# Swapping residues in a nanobody against a DUF5818 domain

The target, a DUF5818 domain-containing protein from Sphingosinicella: MARRVTDTGLLLRSETGLVLRRDDGGTWQLDAPRSAEALVGRRVRITAWRTGFDRLSVADVTPG

The starting nanobody: QVQLVESGGGLVQAGGSLRLSCAASGSIPNVIQEGWYRQAPGKQRELVATISSNGRTDYADSVKGRFTISRDNAKNTVYLQMNSLKPEDTAVYYCRHLILDGVTIFLYWGQGTQVTVSS

Modelled complex:
């Protein structure tokens, strides 16, 4: 069962896609809309569904 | 140039223990996460445990309570202590480091070490 996650951190790029470096020290691998690429390098807030151990399917990404 | 070398794998009976090591050649700047992955024949590679630069650890449910990830920064080495091993833990175990340069994360993988747990 996928769980709803809201989290914040620094949005980064990797060779496998987007990654959130969480404020608490962890990371999320993101399946995110292509529009989220514009926010790379920015602190963001995400709303997502957890789809794996370290993976999220992102519904929303906003600065902040 | 960074190289990661795993060691400590082998054959062990169910219920036994192994300690895996992942040594890095030299100091690696801006490592934000080290981790262990495993892949059994015919299965997808799966994340087992991670440790962040601030020491936060996370574990897959299948290993929680049995495996412990740790780091010795003086030796540039990450360990995976595996206790109460089960046949389903049989896999090639890989270490991985995430290194941040600018806004880009680079992934560095080791060569893997075989762990075989006999029933």
């Amino acid at each position: 069962m996928a769980r709803r996650v809201t989290d914040t951190g620094l949005l980064l790029r990797s060779e496998t896609g987007l990654v959130l470096r969480r404020d608490d020290g962890g990371t999320w691998q993101l399946d995110a809309p292509r529009s989220a690429e514009a926010l790379v390098g920015r602190r963001v807030r995400i709303t997502a569904w957890r789809t794996g151990f370290d993976r999220l399917s992102v519904a929303d990404v906003t600065p902040g | 140039q960074v190289q990661l070398v795993e060691s400590g794998g082998g054959l062990v009976q169910a219920g036994g223990s192994l300690r895996l090591s992942c040594a890095a050649s030299g100091s690696i700047p801006n490592v934000i996460q080290e981790g262990w992955y495993r892949q059994a024949p015919g299965k997808q590679r799966e994340l087992v445990a991670t440790i962040s630069s601030n020491g936060r650890t996370d574990y897959a449910d299948s290993v929680k309570g049995r495996f412990t990830i740790s780091r010795d920064n003086a030796k540039n080495t990450v360990y995976l202590q595996m206790n109460s091993l089960k046949p389903e833990d049989t896999a090639v175990y890989y270490c991985r480091h995430l290194i941040l340069d600018g806004v880009t994360i680079f992934l560095y993988w080791g060569q893997g070490t075989q762990v075989t747990v006999s029933s």

Residues are numbered sequentially along each chain, without an antibody numbering scheme. Every structure and outcome here is a computer prediction, and no binding has been measured.

The site spans several target strands and loops. The binder's CDR3 lies along target Leu12 to Glu15, with Val103 and Ile105 hydrogen-bonding to Arg13, backbone to backbone. CDR1 and CDR2 face target Arg21 to Thr27, while binder Leu47 and Asp58 meet target Phe53. Each variant is built on the best design so far, initially the starting nanobody.

## I32L/L98V

The predicted consequence of I32L/L98V for complex formation is a large loss. Binder Ile32 normally rests against target Arg21, and Leu98 grazes Thr27. Both swaps keep the side chain hydrophobic but move its branch point, which may alter how the loops sit. The variant has no reliable docked arrangement, so its contacts cannot explain the loss.

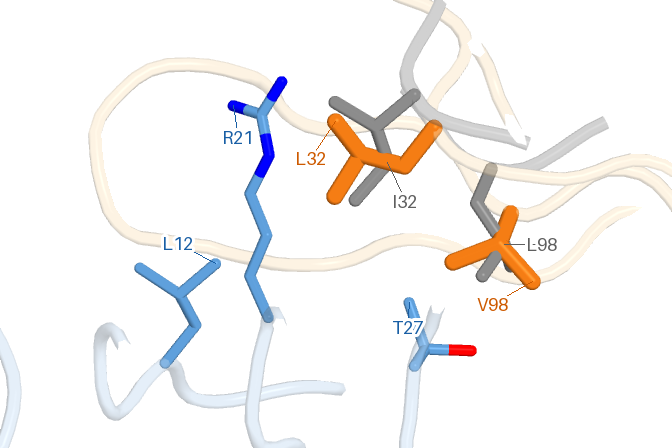
I32L/L98V near target Leu12, Arg21 and Thr27, with old side chains gray, new ones orange and target residues blue. The close-ups each come from a single predicted structure, whose polar contacts are dashed; only those that persist from model to model count as bonds in the text.

## S53Y/N54Y

Against the target, S53Y/N54Y is predicted to perform far worse than the starting design. In CDR2, Ser53 hydrogen-bonds to target Arg21 and Asn54 to the Asp24 backbone. Tyr53 finds no lasting contact, Tyr54 only brushes Arg21 and Gly25, and binder Ser52 loses its bond to the Gly25 backbone. The rings probably cannot reproduce the close geometry of short polar side chains.

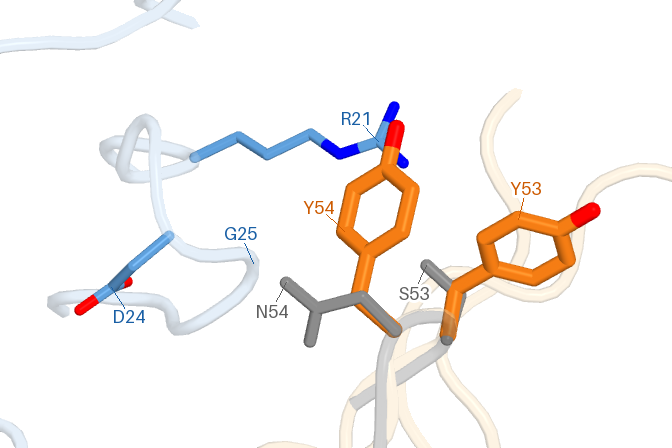
S53Y/N54Y with target Arg21, Asp24 and Gly25.

## P29D/L107F

The binder with P29D/L107F should bind more tightly than the starting design, according to the model. Position 29 in CDR1 has no stable target contact with either residue. In CDR3, Leu107 leans on target Glu15, whereas Phe107 covers Ser14, Glu15 and Thr16. A broad ring lying along this loop is the likelier source of the gain, though Asp29 could act indirectly. Both swaps are carried forward.

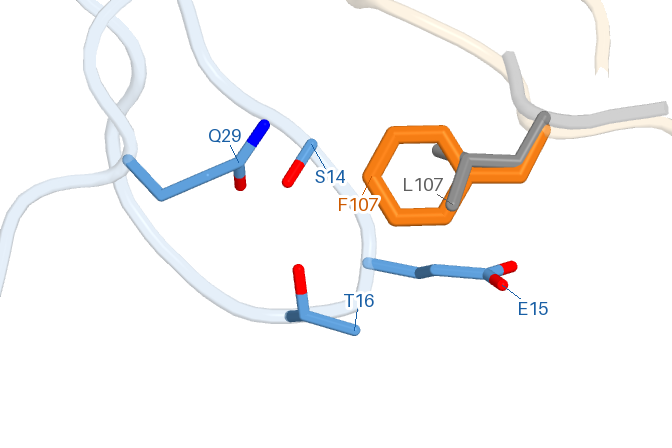
L107F with target Ser14, Glu15, Thr16 and Gln29.

## N54Y/Y59H/I105Y

With N54Y/Y59H/I105Y, predicted binding is far weaker than for the best design so far. Binder Asn54 bonds to the target Asp24 backbone, Tyr59 skims Phe53, and Ile105 nestles against Leu12 and Val19. The model cannot place the variant with confidence. Tyr105 may be too large for that hydrophobic patch, but N54Y has also featured in an earlier loss.

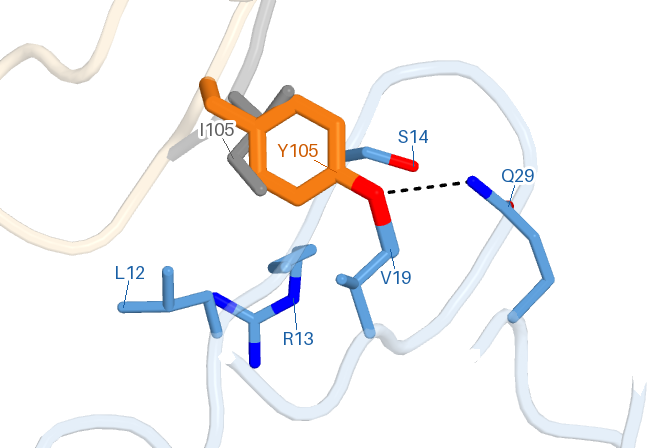
I105Y with target Leu12, Arg13, Ser14, Val19 and Gln29.

## D58K/F107N

For D58K/F107N, the computed effect on complex formation is a large loss. Lys58 in CDR2 meets target Phe53 more fully than Asp58 does, and binder Arg56 is no longer close to the like-charged target Arg22. However, Asn107 only grazes Glu15, giving up the ring's coverage of Ser14 to Thr16. That lost surface plausibly outweighs any benefit, although the charge reversal at 58 may also cost something.

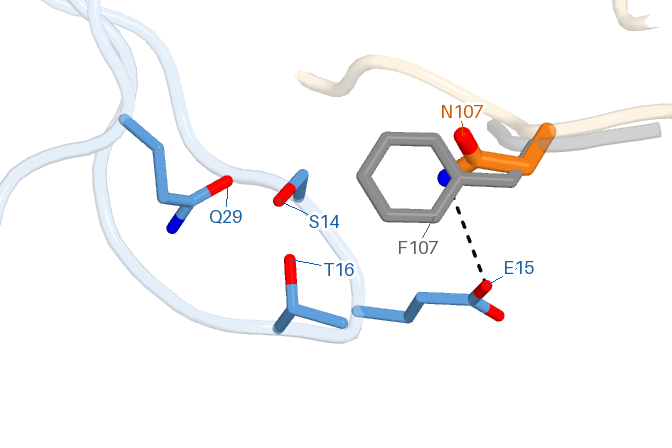
F107N with target Ser14, Glu15, Thr16 and Gln29.

## D58F/T104Q

The D58F/T104Q variant is modelled as performing far worse than the best design so far. Binder Phe58 settles against target Phe53 and Gln104 against Arg13, where the old residues make only glancing contact. Meanwhile, binder Ser52 loses its bond to the Gly25 backbone. These changes do not clearly explain so large a drop, and they show that extra contact need not mean a better design.

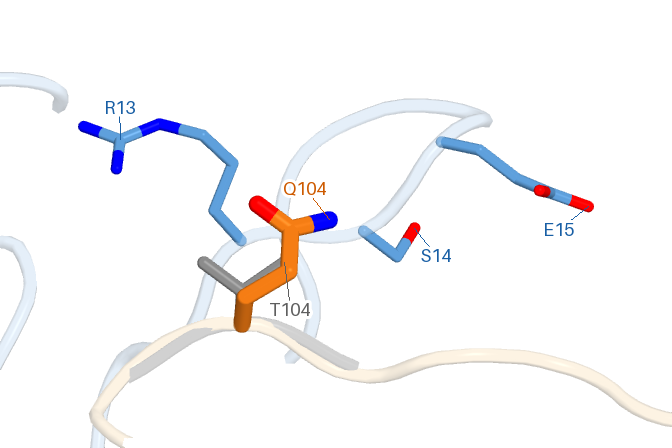
T104Q with target Arg13, Ser14 and Glu15.

## S53Y/I105W

The binder with S53Y/I105W is expected to bind much less tightly than the best design so far. The swaps replace binder Ser53, which hydrogen-bonds to target Arg21, and Ile105, which fits against Leu12 and Val19. No dependable complex emerges. Crowding by the large rings is a reasonable guess, but either swap could be responsible.

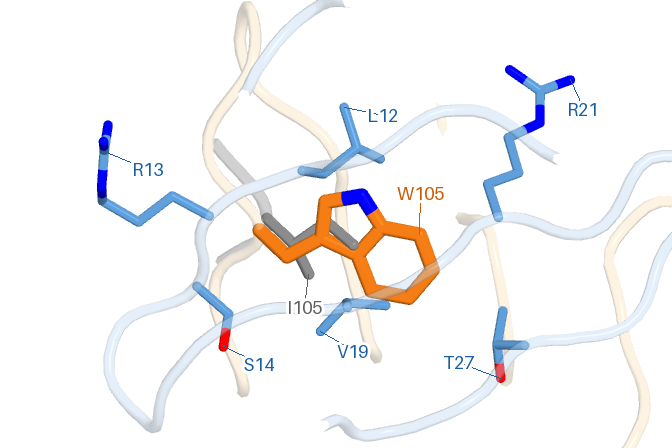
I105W with target Leu12, Arg13, Ser14, Val19, Arg21 and Thr27.

## S52L/S53K

S52L/S53K gives weaker predicted binding than the best design so far. Binder Leu52 spreads over target Gly25 and Gly26, but its hydrocarbon side chain cannot make serine's hydrogen bond to the Gly25 backbone. Lys53 loses the bond to target Arg21 and finds no other steady partner. Lysine and arginine are both positive, so they are probably poor neighbors here.

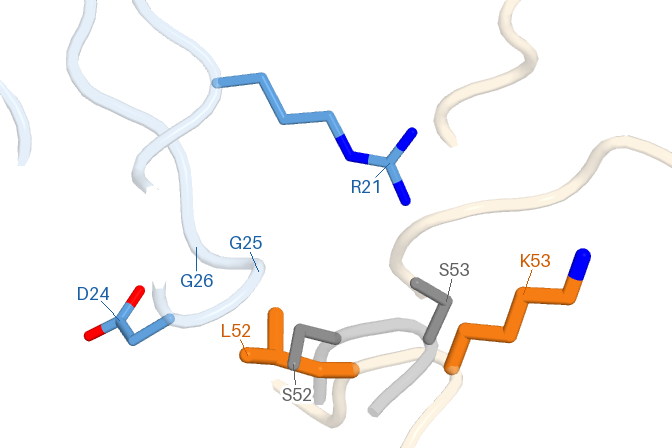
S52L/S53K with target Arg21, Asp24, Gly25 and Gly26.

## S53A/R56D

The modelled result of S53A/R56D is a large loss in complex formation. Binder Ala53 has no hydroxyl to offer target Arg21. Arg56 in CDR2 forms a salt bridge with target Asp24, while Asp56 hardly reaches it and carries the same charge. The swap ends the unfavorable pairing of Arg56 with target Arg22, but that relief seems too small to repay the lost polar interactions.

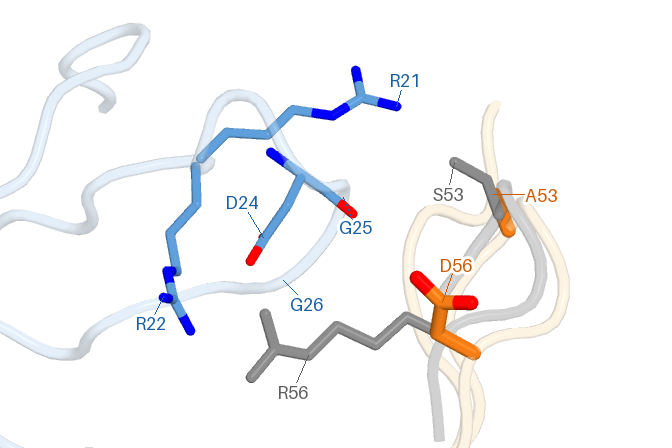
S53A/R56D with target Arg21, Arg22, Asp24, Gly25 and Gly26.

## I32V/R56Y

Against the target, I32V/R56Y is predicted to fall short of the best design so far. Binder Val32 keeps isoleucine's contact with target Arg21. Tyr56 merely brushes Asp24 and Gly25, and, being neutral, cannot form the salt bridge. Position 56 is therefore the more obvious suspect, though a subtler cost from Val32 remains possible.

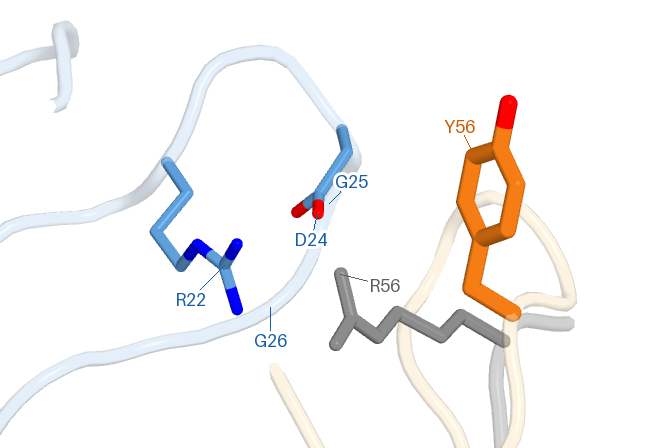
R56Y with target Arg22, Asp24, Gly25 and Gly26.

## R96T/I105S

The binder with R96T/I105S should, by prediction, bind far less tightly than the best design so far. In CDR3, Thr96 gives up arginine's faint contact with target Asp54. Ser105 keeps the backbone pairing with Arg13 and adds a hydrogen bond to that backbone, but leaves Leu12 and Val19 uncovered. Binder Phe107 also slips off Ser14 and Thr16, while Gln33 gains contact with Thr27. The added polar bond appears a poor substitute for hydrophobic packing.

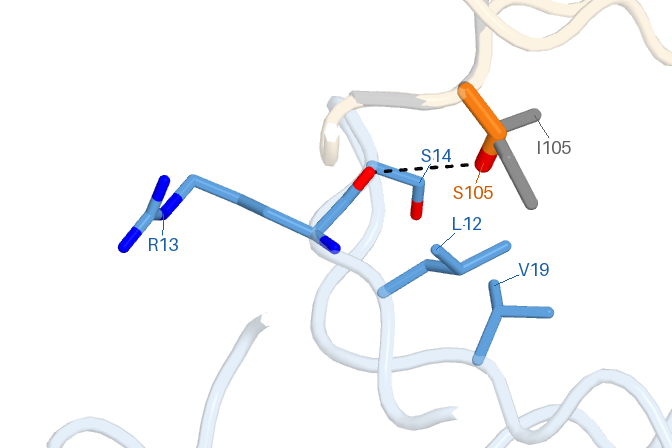
I105S with target Leu12, Arg13, Ser14 and Val19.

## Y59R/L98I/T104V

With Y59R/L98I/T104V, computed binding is much weaker than for the best design so far. All three binder positions stay marginal: 59 near target Phe53, 104 near Arg13, and 98 shifting from Gln29 to Thr27. Binder Phe107 loses contact with Thr16, but the contacts otherwise do little to explain the result.

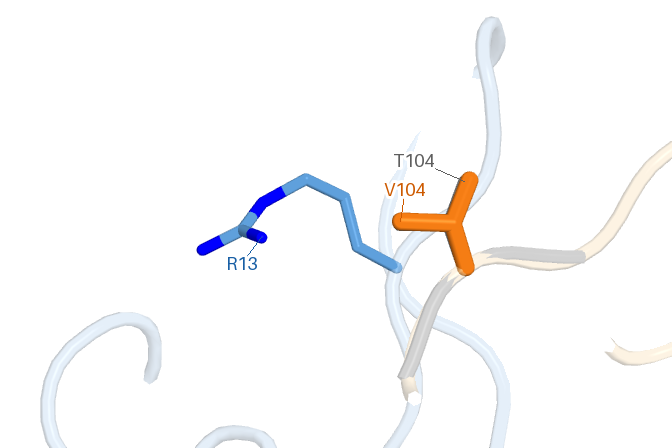
T104V with target Arg13.

## D58R/I105L

The predicted effect of D58R/I105L on complex formation is a loss. Binder Arg58 lies against target Phe53 and bonds to its backbone, but brings positive charge close to target Arg22 and Arg50. Leu105 retains the Arg13 backbone pairing and the Val19 contact, yet misses Leu12. Binder Ser53 also loses its bond to Arg21. Both charge repulsion and leucine's different branching could contribute.

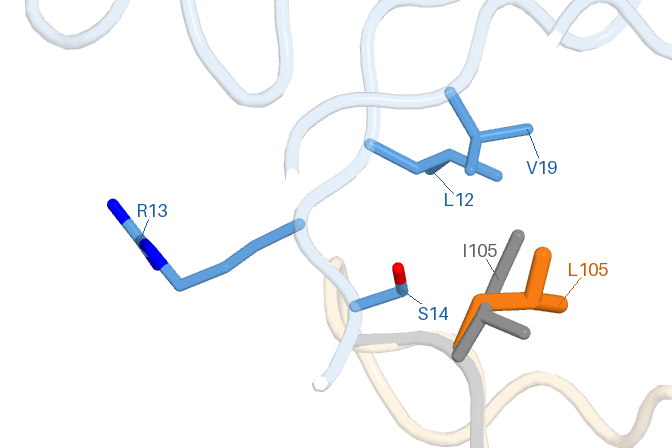
I105L with target Leu12, Arg13, Ser14 and Val19.

## N54D/V103T/I105T

The N54D/V103T/I105T variant is predicted to perform far worse than the best design so far. Binder Val103 normally sits against target Val40 and Gly41, and Ile105 against Leu12 and Val19. Threonine brings a hydroxyl to each largely nonpolar spot, while binder Asp54 puts a negative charge near target Asp24. Any of these could hurt, but the model yields no trustworthy pose in which to check.

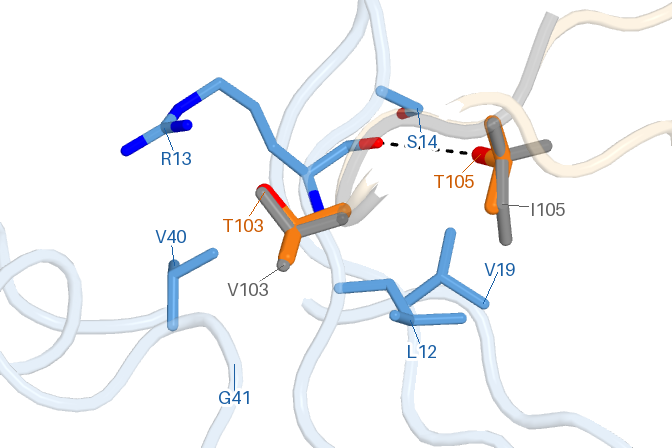
V103T/I105T with target Leu12, Arg13, Ser14, Val19, Val40 and Gly41.

## R56D/T104H

The binder with R56D/T104H is expected to hold the target far less tightly than the best design so far. Binder His104 reaches target Arg13, Ser14 and Glu15, well beyond threonine's light touch on Arg13. Asp56 again forfeits the salt bridge with Asp24, and binder Ser52 loses its bond to Gly25. A second large loss involving R56D suggests that an acid is unwelcome there, though neither variant tests it alone.

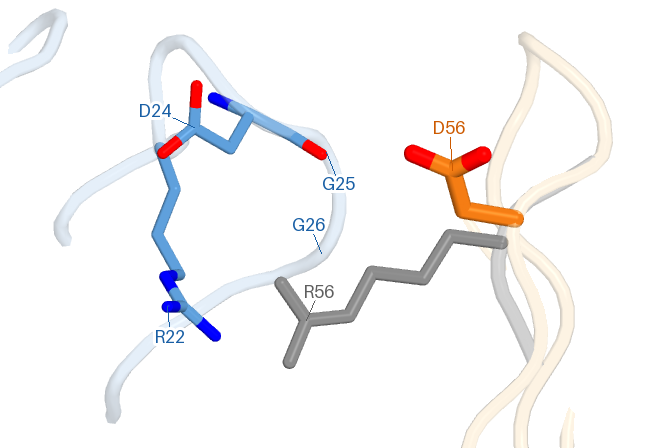
R56D with target Arg22, Asp24, Gly25 and Gly26.

## N30G/S53D/I105V

N30G/S53D/I105V gives stronger predicted binding than the best design so far. Binder Asp53 turns serine's hydrogen bond with target Arg21 into a salt bridge. Val105, branched at the same carbon as isoleucine, keeps Leu12, Val19 and the Arg13 backbone pairing. Position 30 in CDR1 has no steady target contact before or after.

Nearby, binder Gln33 gains packing and a backbone hydrogen bond with target Thr27, and Arg56 meets Gly25, although Ser52 loses its bond to Gly25. The new charge pair is the most natural explanation, but the swaps are not tested separately. All three are carried forward.

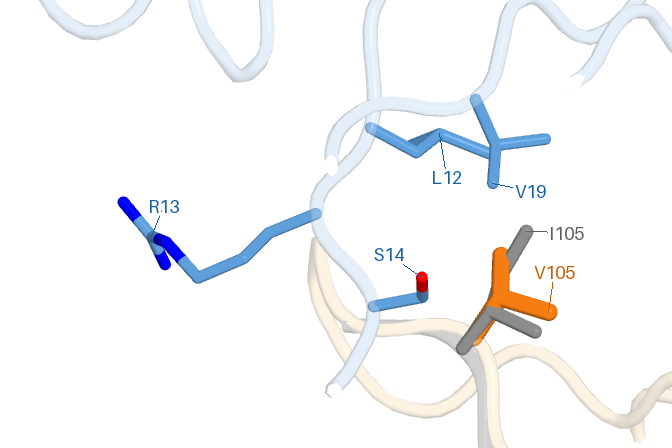
I105V with target Leu12, Arg13, Ser14 and Val19.

## Q33E/S52A

Q33E/S52A makes essentially no difference to predicted complex formation. Glu33 in CDR1 keeps glutamine's hydrogen bonds to the side chain and backbone of target Thr27, with less packing, and binder Phe107 loses contact with Thr16. Binder Ala52 rests on Gly25 just as serine does. The serine hydroxyl no longer bonds there in this background, which may be why it seems dispensable. Neither swap is kept from this variant.

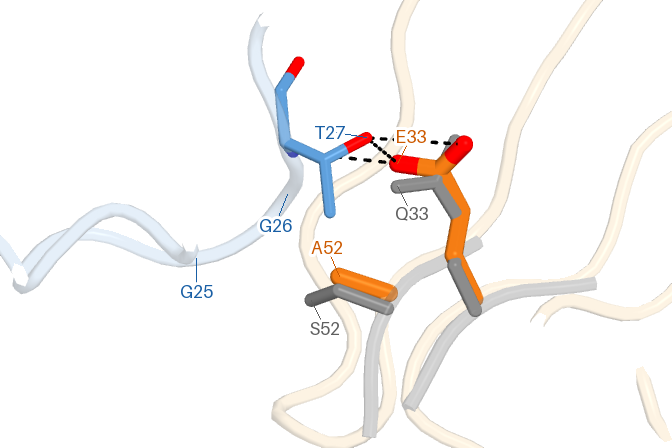
Q33E/S52A with target Gly25, Gly26 and Thr27.

## S52A/L98W

Against the target, S52A/L98W is predicted to outperform the best design so far. Binder Ala52 preserves the Gly25 contact, and Gln33 now reaches Gly26 as well. Trp98 actually touches target Thr27 more lightly than Leu98 does, so direct contact does not explain the gain. Since S52A has just appeared in a neutral variant, tryptophan is the likelier contributor, perhaps by supporting the binder's own loops. Both swaps are carried forward.

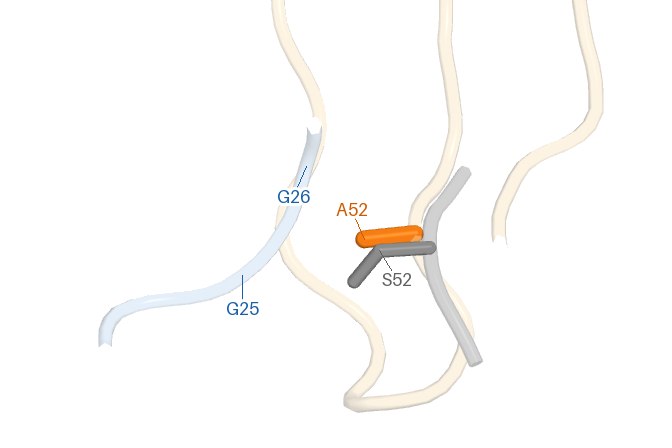
S52A with target Gly25 and Gly26.

## Q33E/D101R

The binder with Q33E/D101R should bind about as tightly as the best design so far, the model suggests. Binder Glu33 keeps the hydrogen bonds to target Thr27 and the Gly26 contact, but loses packing against Thr27, while Trp98 gains a hydrogen bond to that threonine. Position 101 in CDR3 makes no lasting target contact with either charge, which may explain its tolerance. These swaps are not kept.

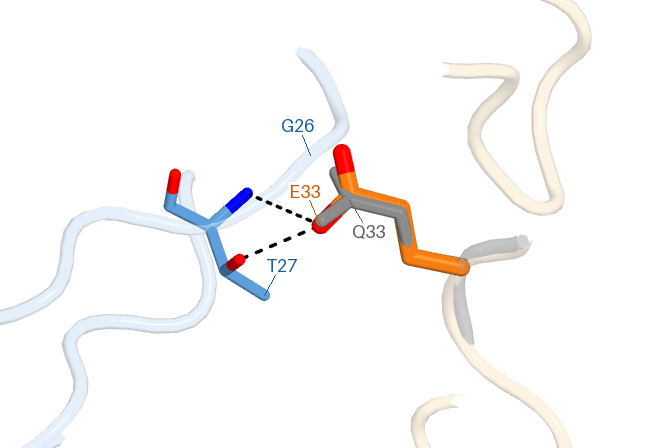
Q33E with target Gly26 and Thr27.

## The resulting design

The best design overall carries P29D/N30G/S52A/S53D/L98W/I105V/L107F. It is predicted to bind far better than the start, with a confidently modelled interface.

Its sequence: QVQLVESGGGLVQAGGSLRLSCAASGSIDGVIQEGWYRQAPGKQRELVATIADNGRTDYADSVKGRFTISRDNAKNTVYLQMNSLKPEDTAVYYCRHWILDGVTVFFYWGQGTQVTVSS

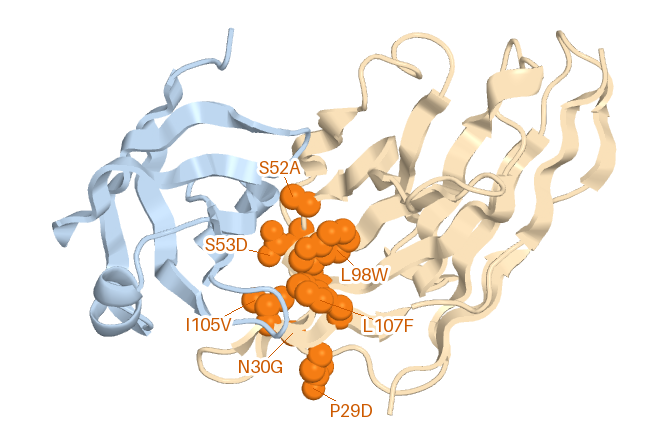
The final complex, with the target pale blue, the binder pale orange and side chains that differ from the start as orange spheres.

## What this target wants from a binder

These preferences are inferences from swaps made in groups. In CDR3, the predictions favor backbone pairing with target Arg13, supported by hydrophobic side chains: Leu100 against Leu12, Val103 against Val40 and Gly41, and valine or isoleucine at 105 against Leu12 and Val19. Phenylalanine at 107 suits the Ser14 to Thr16 loop. Tryptophan at 98 accompanies a gain whose cause is unclear.

In CDR1 and CDR2, they favor aspartate at 53 and Ile32 beside target Arg21, glutamine or glutamate at 33 bonding to Thr27, a small residue at 52 over Gly25, and Asn54 bonding to the Asp24 backbone. Arg56 seems worth keeping, although the final model shows it against Gly25 without its earlier salt bridge. Binder Leu47, Asp58 and Ala60 gather around target Phe53.

The predictions argue against aromatic or polar residues at binder position 105, with leucine also suspect, and against rings at 53 or 54 and positive charge at 53 or 58. Every variant replacing Arg56, Asp58 or Thr104 fares worse, even where it adds contact. What they favor is matched charge and closely fitting side chains around an intact backbone pairing.